# Mutations at the interface of a minibinder and a RES domain protein

An isoleucine at the end of a target helix marked the spot where the helices of a 67-residue minibinder converged. The target was a RES domain-containing protein from Verrucomicrobiota, possibly a single domain of it. All structures and changes in binding were computed predictions, and none was checked by experiment.

Target sequence: MPAGYEYDLDHRVIDAAAWDHVTLVDLEQYLEEASQLPNDLRGAVEYLDLSEVLSLQISSVGALQLAPWYESLIDRGIRGSVVYAPDDELHELANTVIATCSMIGGGLPDGYRLTRSPVALKDVHCYLERGSEFTQIATESARVA

Starting binder: HRMTLLEFLRANADVDPDEVIEVARRLLKRMRGRPPFQEIIEAFREFLSGKPEEYRERFERVVEEAR

The two are predicted to dock like this:
Amino acid sequence: MPAGYEYDLDHRVIDAAAWDHVTLVDLEQYLEEASQLPNDLRGAVEYLDLSEVLSLQISSVGALQLAPWYESLIDRGIRGSVVYAPDDELHELANTVIATCSMIGGGLPDGYRLTRSPVALKDVHCYLERGSEFTQIATESARVA
Amino acid sequence: HRMTLLEFLRANADVDPDEVIEVARRLLKRMRGRPPFQEIIEAFREFLSGKPEEYRERFERVVEEAR
């Protein structure tokens, strides 16, 4: 699976990344495993780093299949997600996935945020709440995680 | 104004109906017992109403299997 994750207890973030050639099945497997983390995930935020992905092999209709997995994260108390996707194609595909989650369940209670710049784990919760305003502040103070 | 599931399916009208049915099968299996389950069925059913009868019949079997 060209994806990895771990739970950052101090910041209450699922610190996840994917790389190389990623399929729908790979993302489903990641989300399944993340939803089964033994930690207390209440109020936590997903941080998904897609910056090393070379290709994301998911059709627009196929993206609908990710929504139930985000429902599983909602069941665990995950409140939101920040997705780092600097590439234009990946950014647009991530936007499509977010839109489909809003249609059919899997809409995280505090929503999703896309960023073209990395967000340090200590700032992920604030970025979820403030968006582009926080991105400018984080860039000025940048510490790459 | 958010795009509905039906609007999304129609915007992707060139998608292979076989893929649409397989996506529906997997999606409904996972959403069984969850709030949007019936709404998802209705959106796919309406989208497939404009497709050959074979696809509509296959979809209804998918719905029965997911219940």
């Amino acid at each position: 699976m060209p994806a990895g994750y771990e739970y950052d207890l101090d910041h209450r973030v699922i610190d996840a990344a994917a790389w190389d050639h990623v399929t729908l099945v790979d993302l489903e497997q990641y989300l399944e495993e993340a939803s089964q983390l033994p930690n207390d995930l209440r109020g936590a935020v997903e941080y998904l780093d897609l910056s090393e992905v070379l290709s994301l092999q998911i059709s627009s209709v196929g993206a609908l299949q990710l929504a139930p997995w985000y429902e599983s994260l909602i069941d665990r108390g995950i409140r939101g997600s920040v997705v780092y996707a600097p590439d234009d194609e990946l950014h647009e595909l991530a936007n499509t996935v977010i839109a489909t989650c809003s249609m059919i369940g899997g809409g995280l209670p505090d929503g999703y945020r896309l960023t073209r710049s990395p967000v340090a784990l200590k700032d992920v919760h604030c970025y979820l709440e403030r968006g582009s305003e926080f991105t400018q502040i984080a860039t000025e103070s940048a510490r790459v995680a | 104004h958010r795009m509905t599931l039906l609007e999304f399916l129609r915007a992707n009208a060139d998608v292979d109906p076989d893929e649409v049915i397989e996506v529906a099968r997997r999606l409904l299996k996972r959403m069984r017992g969850r709030p949007p389950f019936q709404e998802i069925i209705e959106a796919f059913r309406e989208f497939l109403s404009g497709k050959p009868e074979e696809y509509r019949e296959r979809f209804e079997r998918v719905v029965e299997e997911a219940r």

That isoleucine, Ile104, formed a nonpolar surface with target Val61, Leu64, Pro68 and Met103, bordered by the acidic Glu28, Glu71 and Asp75. Each binder mutant was made from, and compared with, the best design so far, called the incumbent.

## The first helix and its neighbors

F8N and V15R replaced binder Phe8, which lay against target Ser60, Val61, Leu64, Thr100 and Met103, and binder Val15, which touched target Val61. The mutant was far inferior by the score. It could not be placed reliably on the target, plausibly because polar side chains now faced a nonpolar patch.

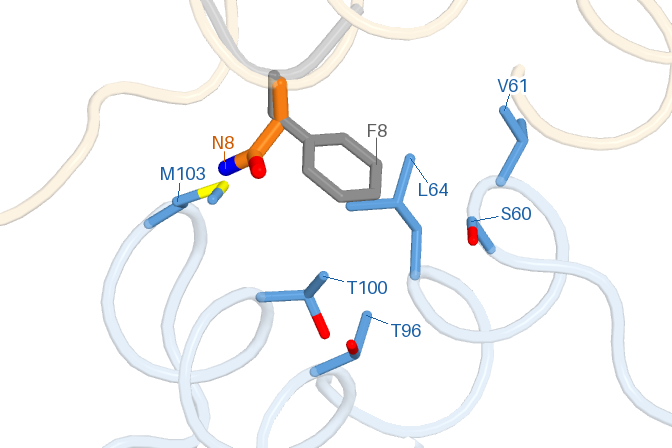
F8N overlaid on the earlier pose near target Val61, Leu64 and Met103, with the old side chain gray, the new one orange and target residues blue. Only one of the repeated predictions is pictured each time, with dashes for its possible hydrogen bonds; a bond that most other predictions lack is treated as absent in the text.

F8R changed the same ring, while R34N replaced an arginine that formed salt bridges with target Glu71 and Asp75. This pair scored as far inferior. No dependable pose emerged, and both a charge on the nonpolar patch and the missing salt bridges may have contributed.

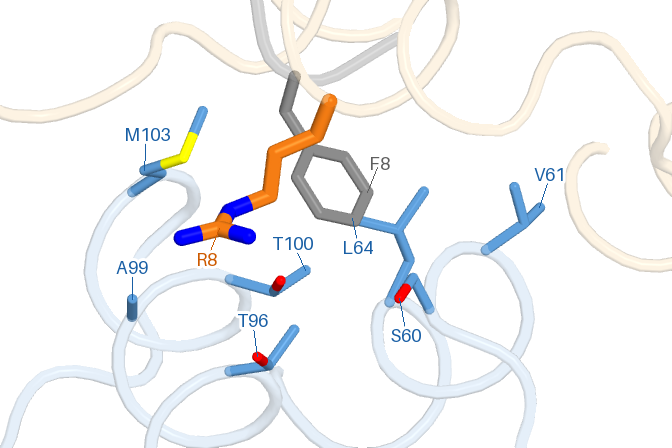
F8R among target Ser60, Val61, Leu64, Thr100 and Met103.

L5F enlarged a leucine resting on target Leu64 and Ile104, and I40V shortened another partner of Ile104. By the score, the result was far inferior. Both new residues kept those partners, but binder Met31 left target Pro68, suggesting that the altered volumes disturbed nearby packing.

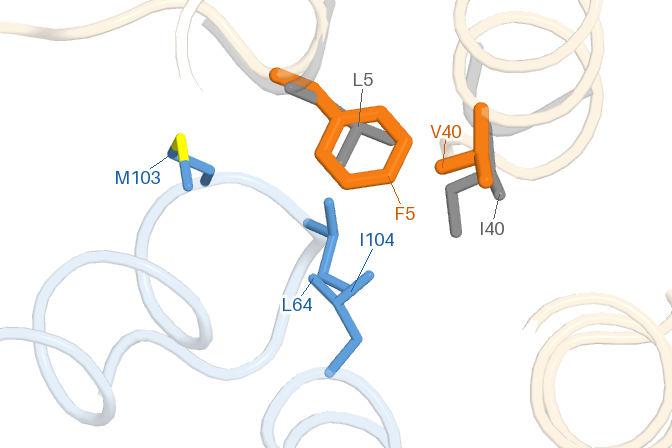
L5F and I40V beside target Leu64, Met103 and Ile104.

T4W and V20F put aromatic rings at positions that only grazed target Met103 and Val61, respectively. The mutant proved inferior. The tryptophan settled against Met103 and the phenylalanine remained marginal, while binder Phe8 lost target Thr100, perhaps through crowding.

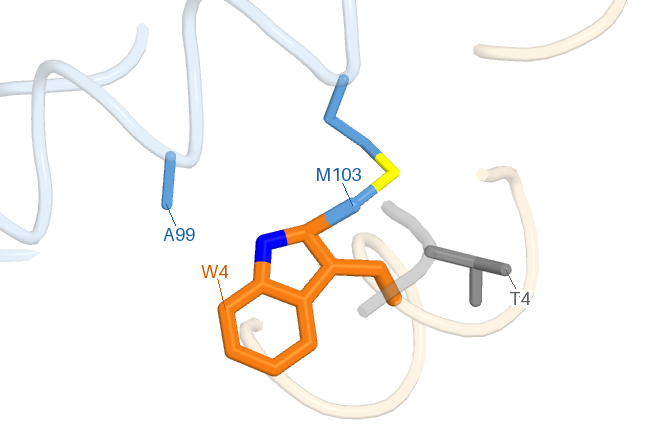
T4W near target Ala99 and Met103.

## Around target Leu64 and Ile104

L27V shortened a residue touching target Leu64, Pro68 and Ile104, and E64A replaced a binder glutamate with no lasting target contact. The mutant was superior by the score and became the incumbent. Binder Val27 kept the old partners and added target Gln65, while the alanine stayed off the interface. A smaller side chain may have let the helices sit closer, although neither mutation was tested alone.

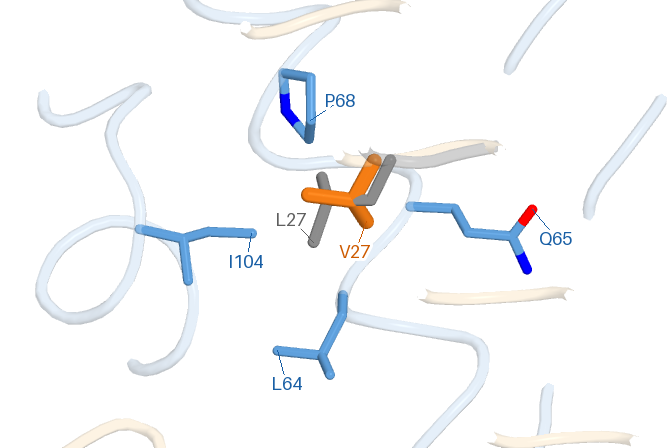
L27V with target Leu64, Gln65, Pro68 and Ile104.

P36A replaced a proline that now only brushed target Ile104, and E46R reversed a charge outside the interface. The score was essentially unchanged, and the incumbent stayed. Neither new residue engaged further. Binder Phe8 gained target Val61 as binder Val27 lost target Pro68, possibly an even trade.

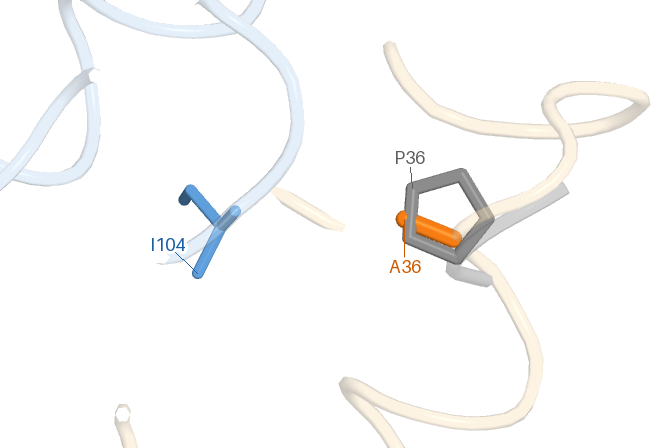
P36A beside target Ile104.

L9G removed a side chain that skimmed target Leu64, and V27K replaced the valine lying on target Leu64, Gln65, Pro68 and Ile104. The score rated this mutant far inferior. Its placement was uncertain; glycine could have loosened the first helix, and lysine would probably have been costly to bury.

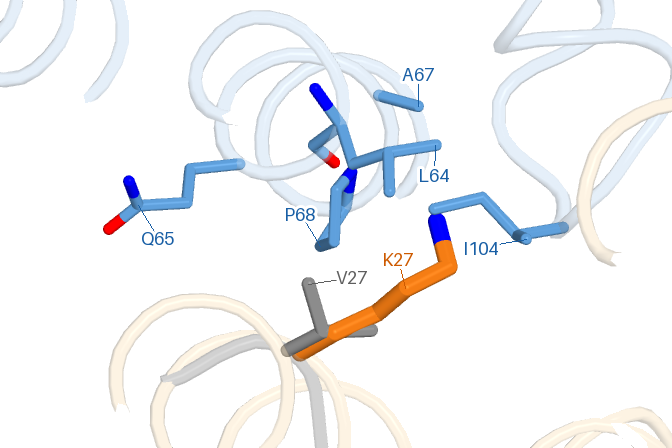
V27K overlaid on the earlier pose near target Leu64, Gln65, Pro68 and Ile104.

## The nonpolar center and its acidic borders

L5I reshaped the leucine on target Leu64 and Ile104, while R34Y replaced the arginine paired with target Glu71 and Asp75. The combination was far inferior by the score. The isoleucine traded Leu64 for target Met103, and the tyrosine touched Glu71 and hydrogen-bonded to Asp75. Altered packing, the loss of charge pairing, or both were likely responsible.

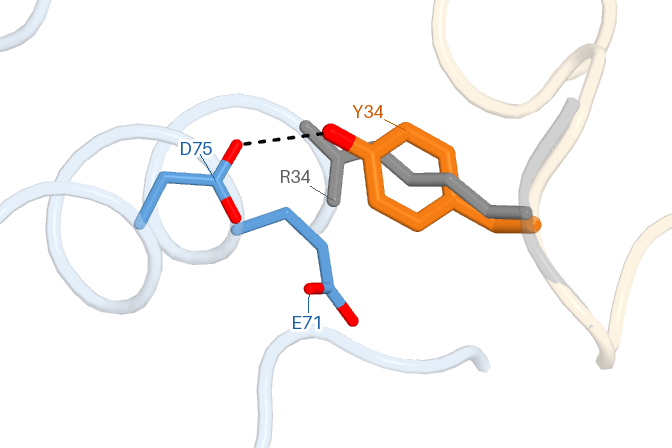
R34Y with target Glu71 and Asp75.

L5F and R34E changed the same leucine and arginine, with their nonpolar and acidic partners. The mutant came out far inferior. No credible binding arrangement was found, consistent with repulsion between the glutamate and the target's acids, possibly compounded by the bulky ring.

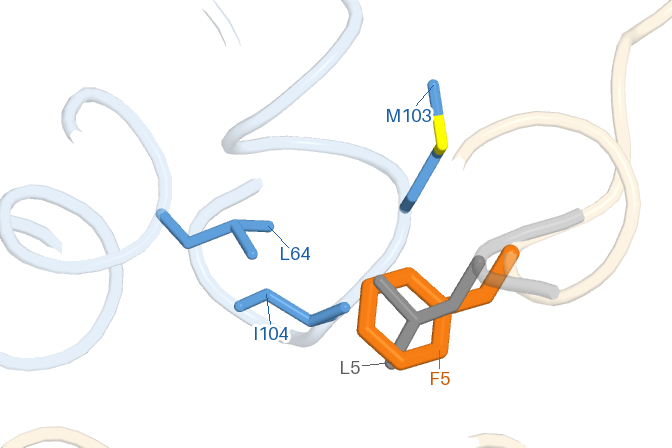
L5F near target Leu64, Met103 and Ile104.

L5M made the partner of target Leu64 and Ile104 more flexible, and V23I enlarged a valine touching target Val61, Leu64 and Gln65. By the score, this design was far inferior. The isoleucine kept its contacts, but the methionine lost Leu64. Binder Arg2, Glu19 and Arg26 also parted from target Ser59's neighborhood or other edges of the site, losing Ser102, Ser59 and Glu28, respectively. A change in central fit may therefore have spread outward.

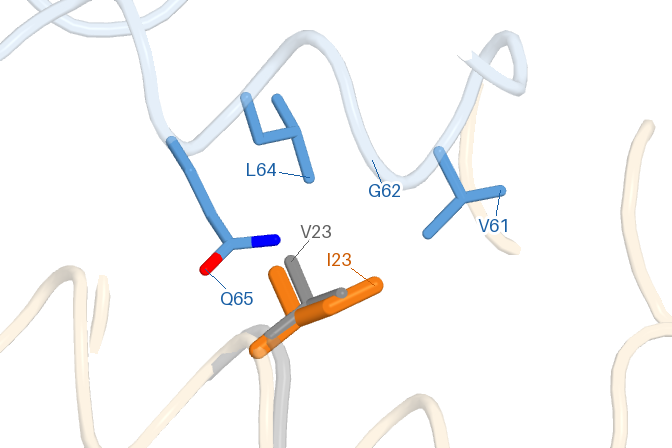
V23I among target Val61, Gly62, Leu64 and Gln65.

V23S made that same valine polar, and M31Q did likewise for a methionine against target Pro68 and Glu71. The pair was far inferior to the incumbent. The serine hydrogen-bonded to target Gln65 but lost Val61 and Leu64, and the glutamine left its old partners for the backbone of target Ile104. The new hydrogen bonds apparently did not repay the lost packing.

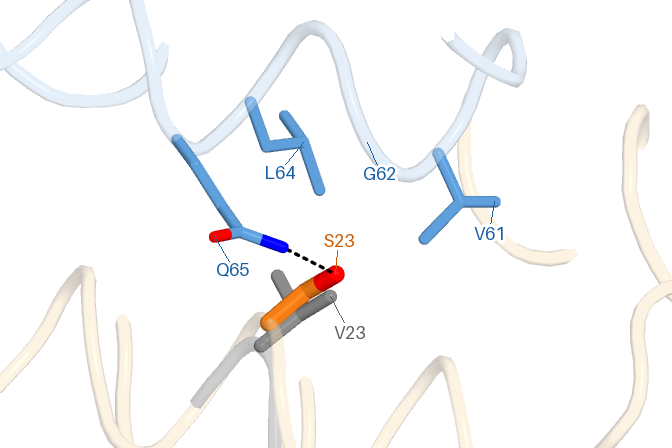
V23S among target Val61, Gly62, Leu64 and Gln65.

R26L removed an arginine that bridged to target Glu28 and hydrogen-bonded to Gln65, and R34N removed the one serving target Glu71 and Asp75. The outcome was far inferior by the score. The leucine merely touched Gln65 and the asparagine hydrogen-bonded to Glu71, so the vanished salt bridges were the probable cause.

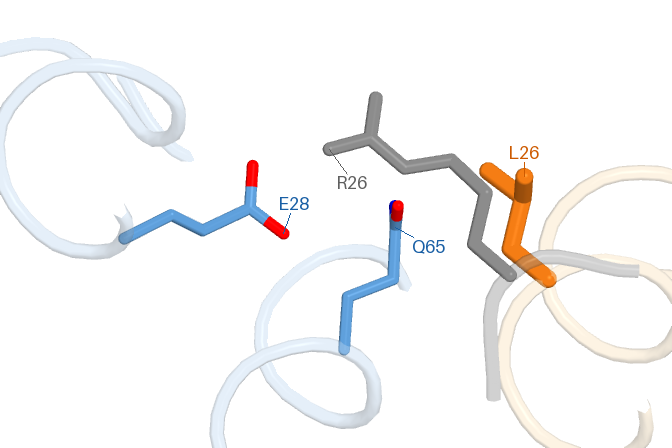
R26L with target Glu28 and Gln65.

## The third helix and the preceding loop

E39R and F47Y changed third-helix residues that had no persistent contact with the target. Superior by the score, this mutant became the incumbent. Binder Arg39 hydrogen-bonded to the backbone of target Met103, binder Met31 gained target Ile104, and the tyrosine remained unengaged. Arginine plausibly suited the exposed carbonyls at the end of the target helix, although a contribution from F47Y could not be excluded.

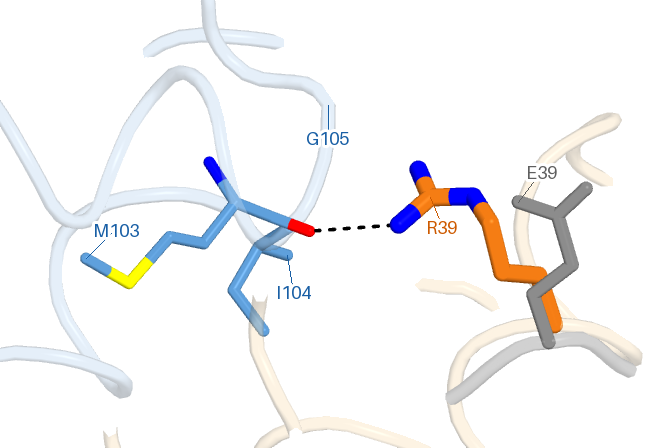
E39R near target Met103, Ile104 and Gly105.

M31K charged a residue lying on target Pro68, Glu71 and Ile104, while R34Y neutralized the partner of target Glu71 and Asp75. The mutant scored as far inferior. The binder shifted, leaving the lysine without a steady partner and the tyrosine against target Ala67, Pro68 and Glu71. Binder Leu5 lost target Ile104 and binder Phe8 lost target Leu64, and new contacts from binder Val20 and Phe37 seemingly did not compensate.

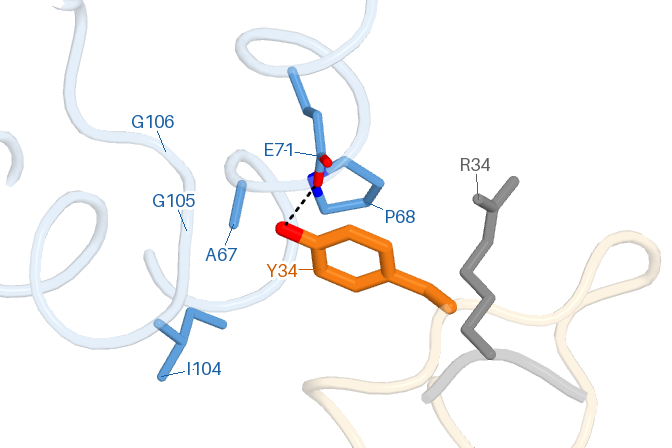
R34Y near target Ala67, Pro68, Glu71 and Ile104, with the old binder overlaid on the new pose.

L9I altered a leucine in slight contact with target Leu64, and R34F put a nonpolar ring in place of the arginine bridging target Glu71 and Asp75. The score marked it far inferior. The complex could not be modelled with confidence, perhaps because phenylalanine offered those acids neither a charge nor a hydrogen bond, though L9I may also have mattered.

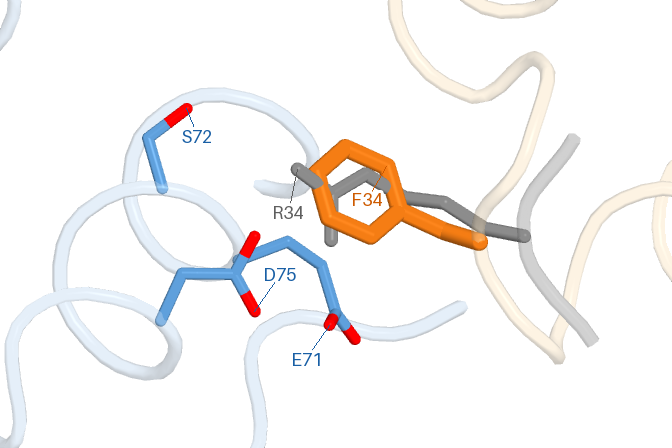
R34F with target Glu71, Ser72 and Asp75.

## The loop near target Val61 and the outer surface

V15T added a hydroxyl to a loop position touching target Val61, and D16P replaced its neighbor, which had no stable target contact. The mutant was superior by the score and took over as incumbent. The threonine still touched Val61 and the proline stayed clear, so the contacts did not explain the gain. Proline may have stiffened the loop.

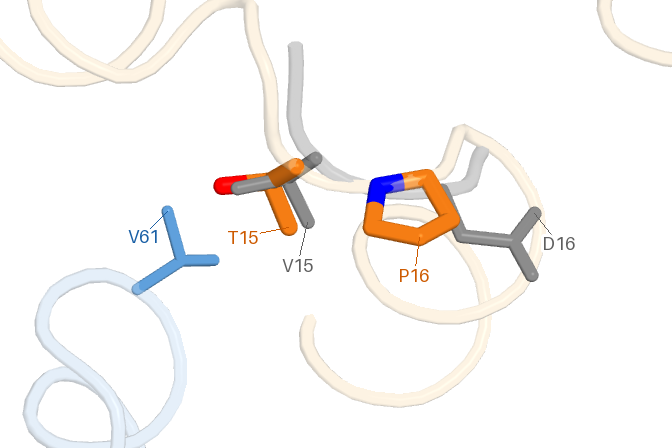
V15T and D16P beside target Val61.

D18L and K51Y removed charges from positions that did not engage the target. The score was about level, and neither mutation was kept. Both residues stayed off the interface, which probably explained the tie, although binder Val27 lost target Pro68.

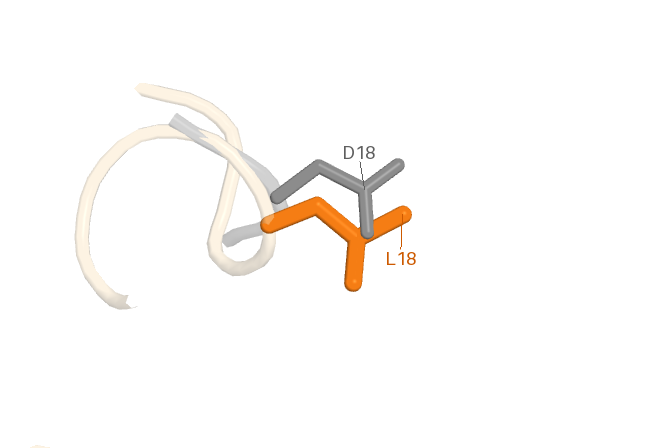
D18L, with no target residue near enough to be drawn.

## The whole interface

The best design carried V15T, D16P, L27V, E39R, F47Y and E64A. It was far superior to the starting binder by the score, and its interface was predicted with confidence.

Final binder: HRMTLLEFLRANADTPPDEVIEVARRVLKRMRGRPPFQRIIEAFREYLSGKPEEYRERFERVVAEAR

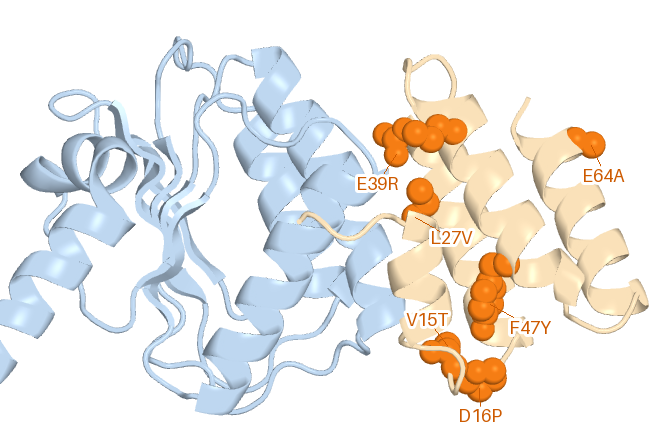
The final complex, with the target pale blue, the binder pale orange and the side chains that differ from the start as orange spheres.

The predictions favored a closely fitted nonpolar center on target Val61, Leu64, Pro68, Met103 and Ile104. The binder supplied it with aromatic Phe8, aliphatic Leu5 and Ile40, compact Val23 and Val27, and flexible Met31. At the edges they favored arginines: binder Arg26 for target Glu28 and Gln65, binder Arg34 for target Glu71 and Asp75, and binder Arg39 for the backbone of target Met103 and Ile104. Binder Thr15 and Pro16 together suited the loop.

Because mutations came in pairs, the role of each position remained an inference. On that basis, the predictions argued against polar or charged residues at binder positions 8, 23, 27 and 31, against reshaping Leu5, and against giving up Arg26 or Arg34, even in exchange for a new hydrogen bond.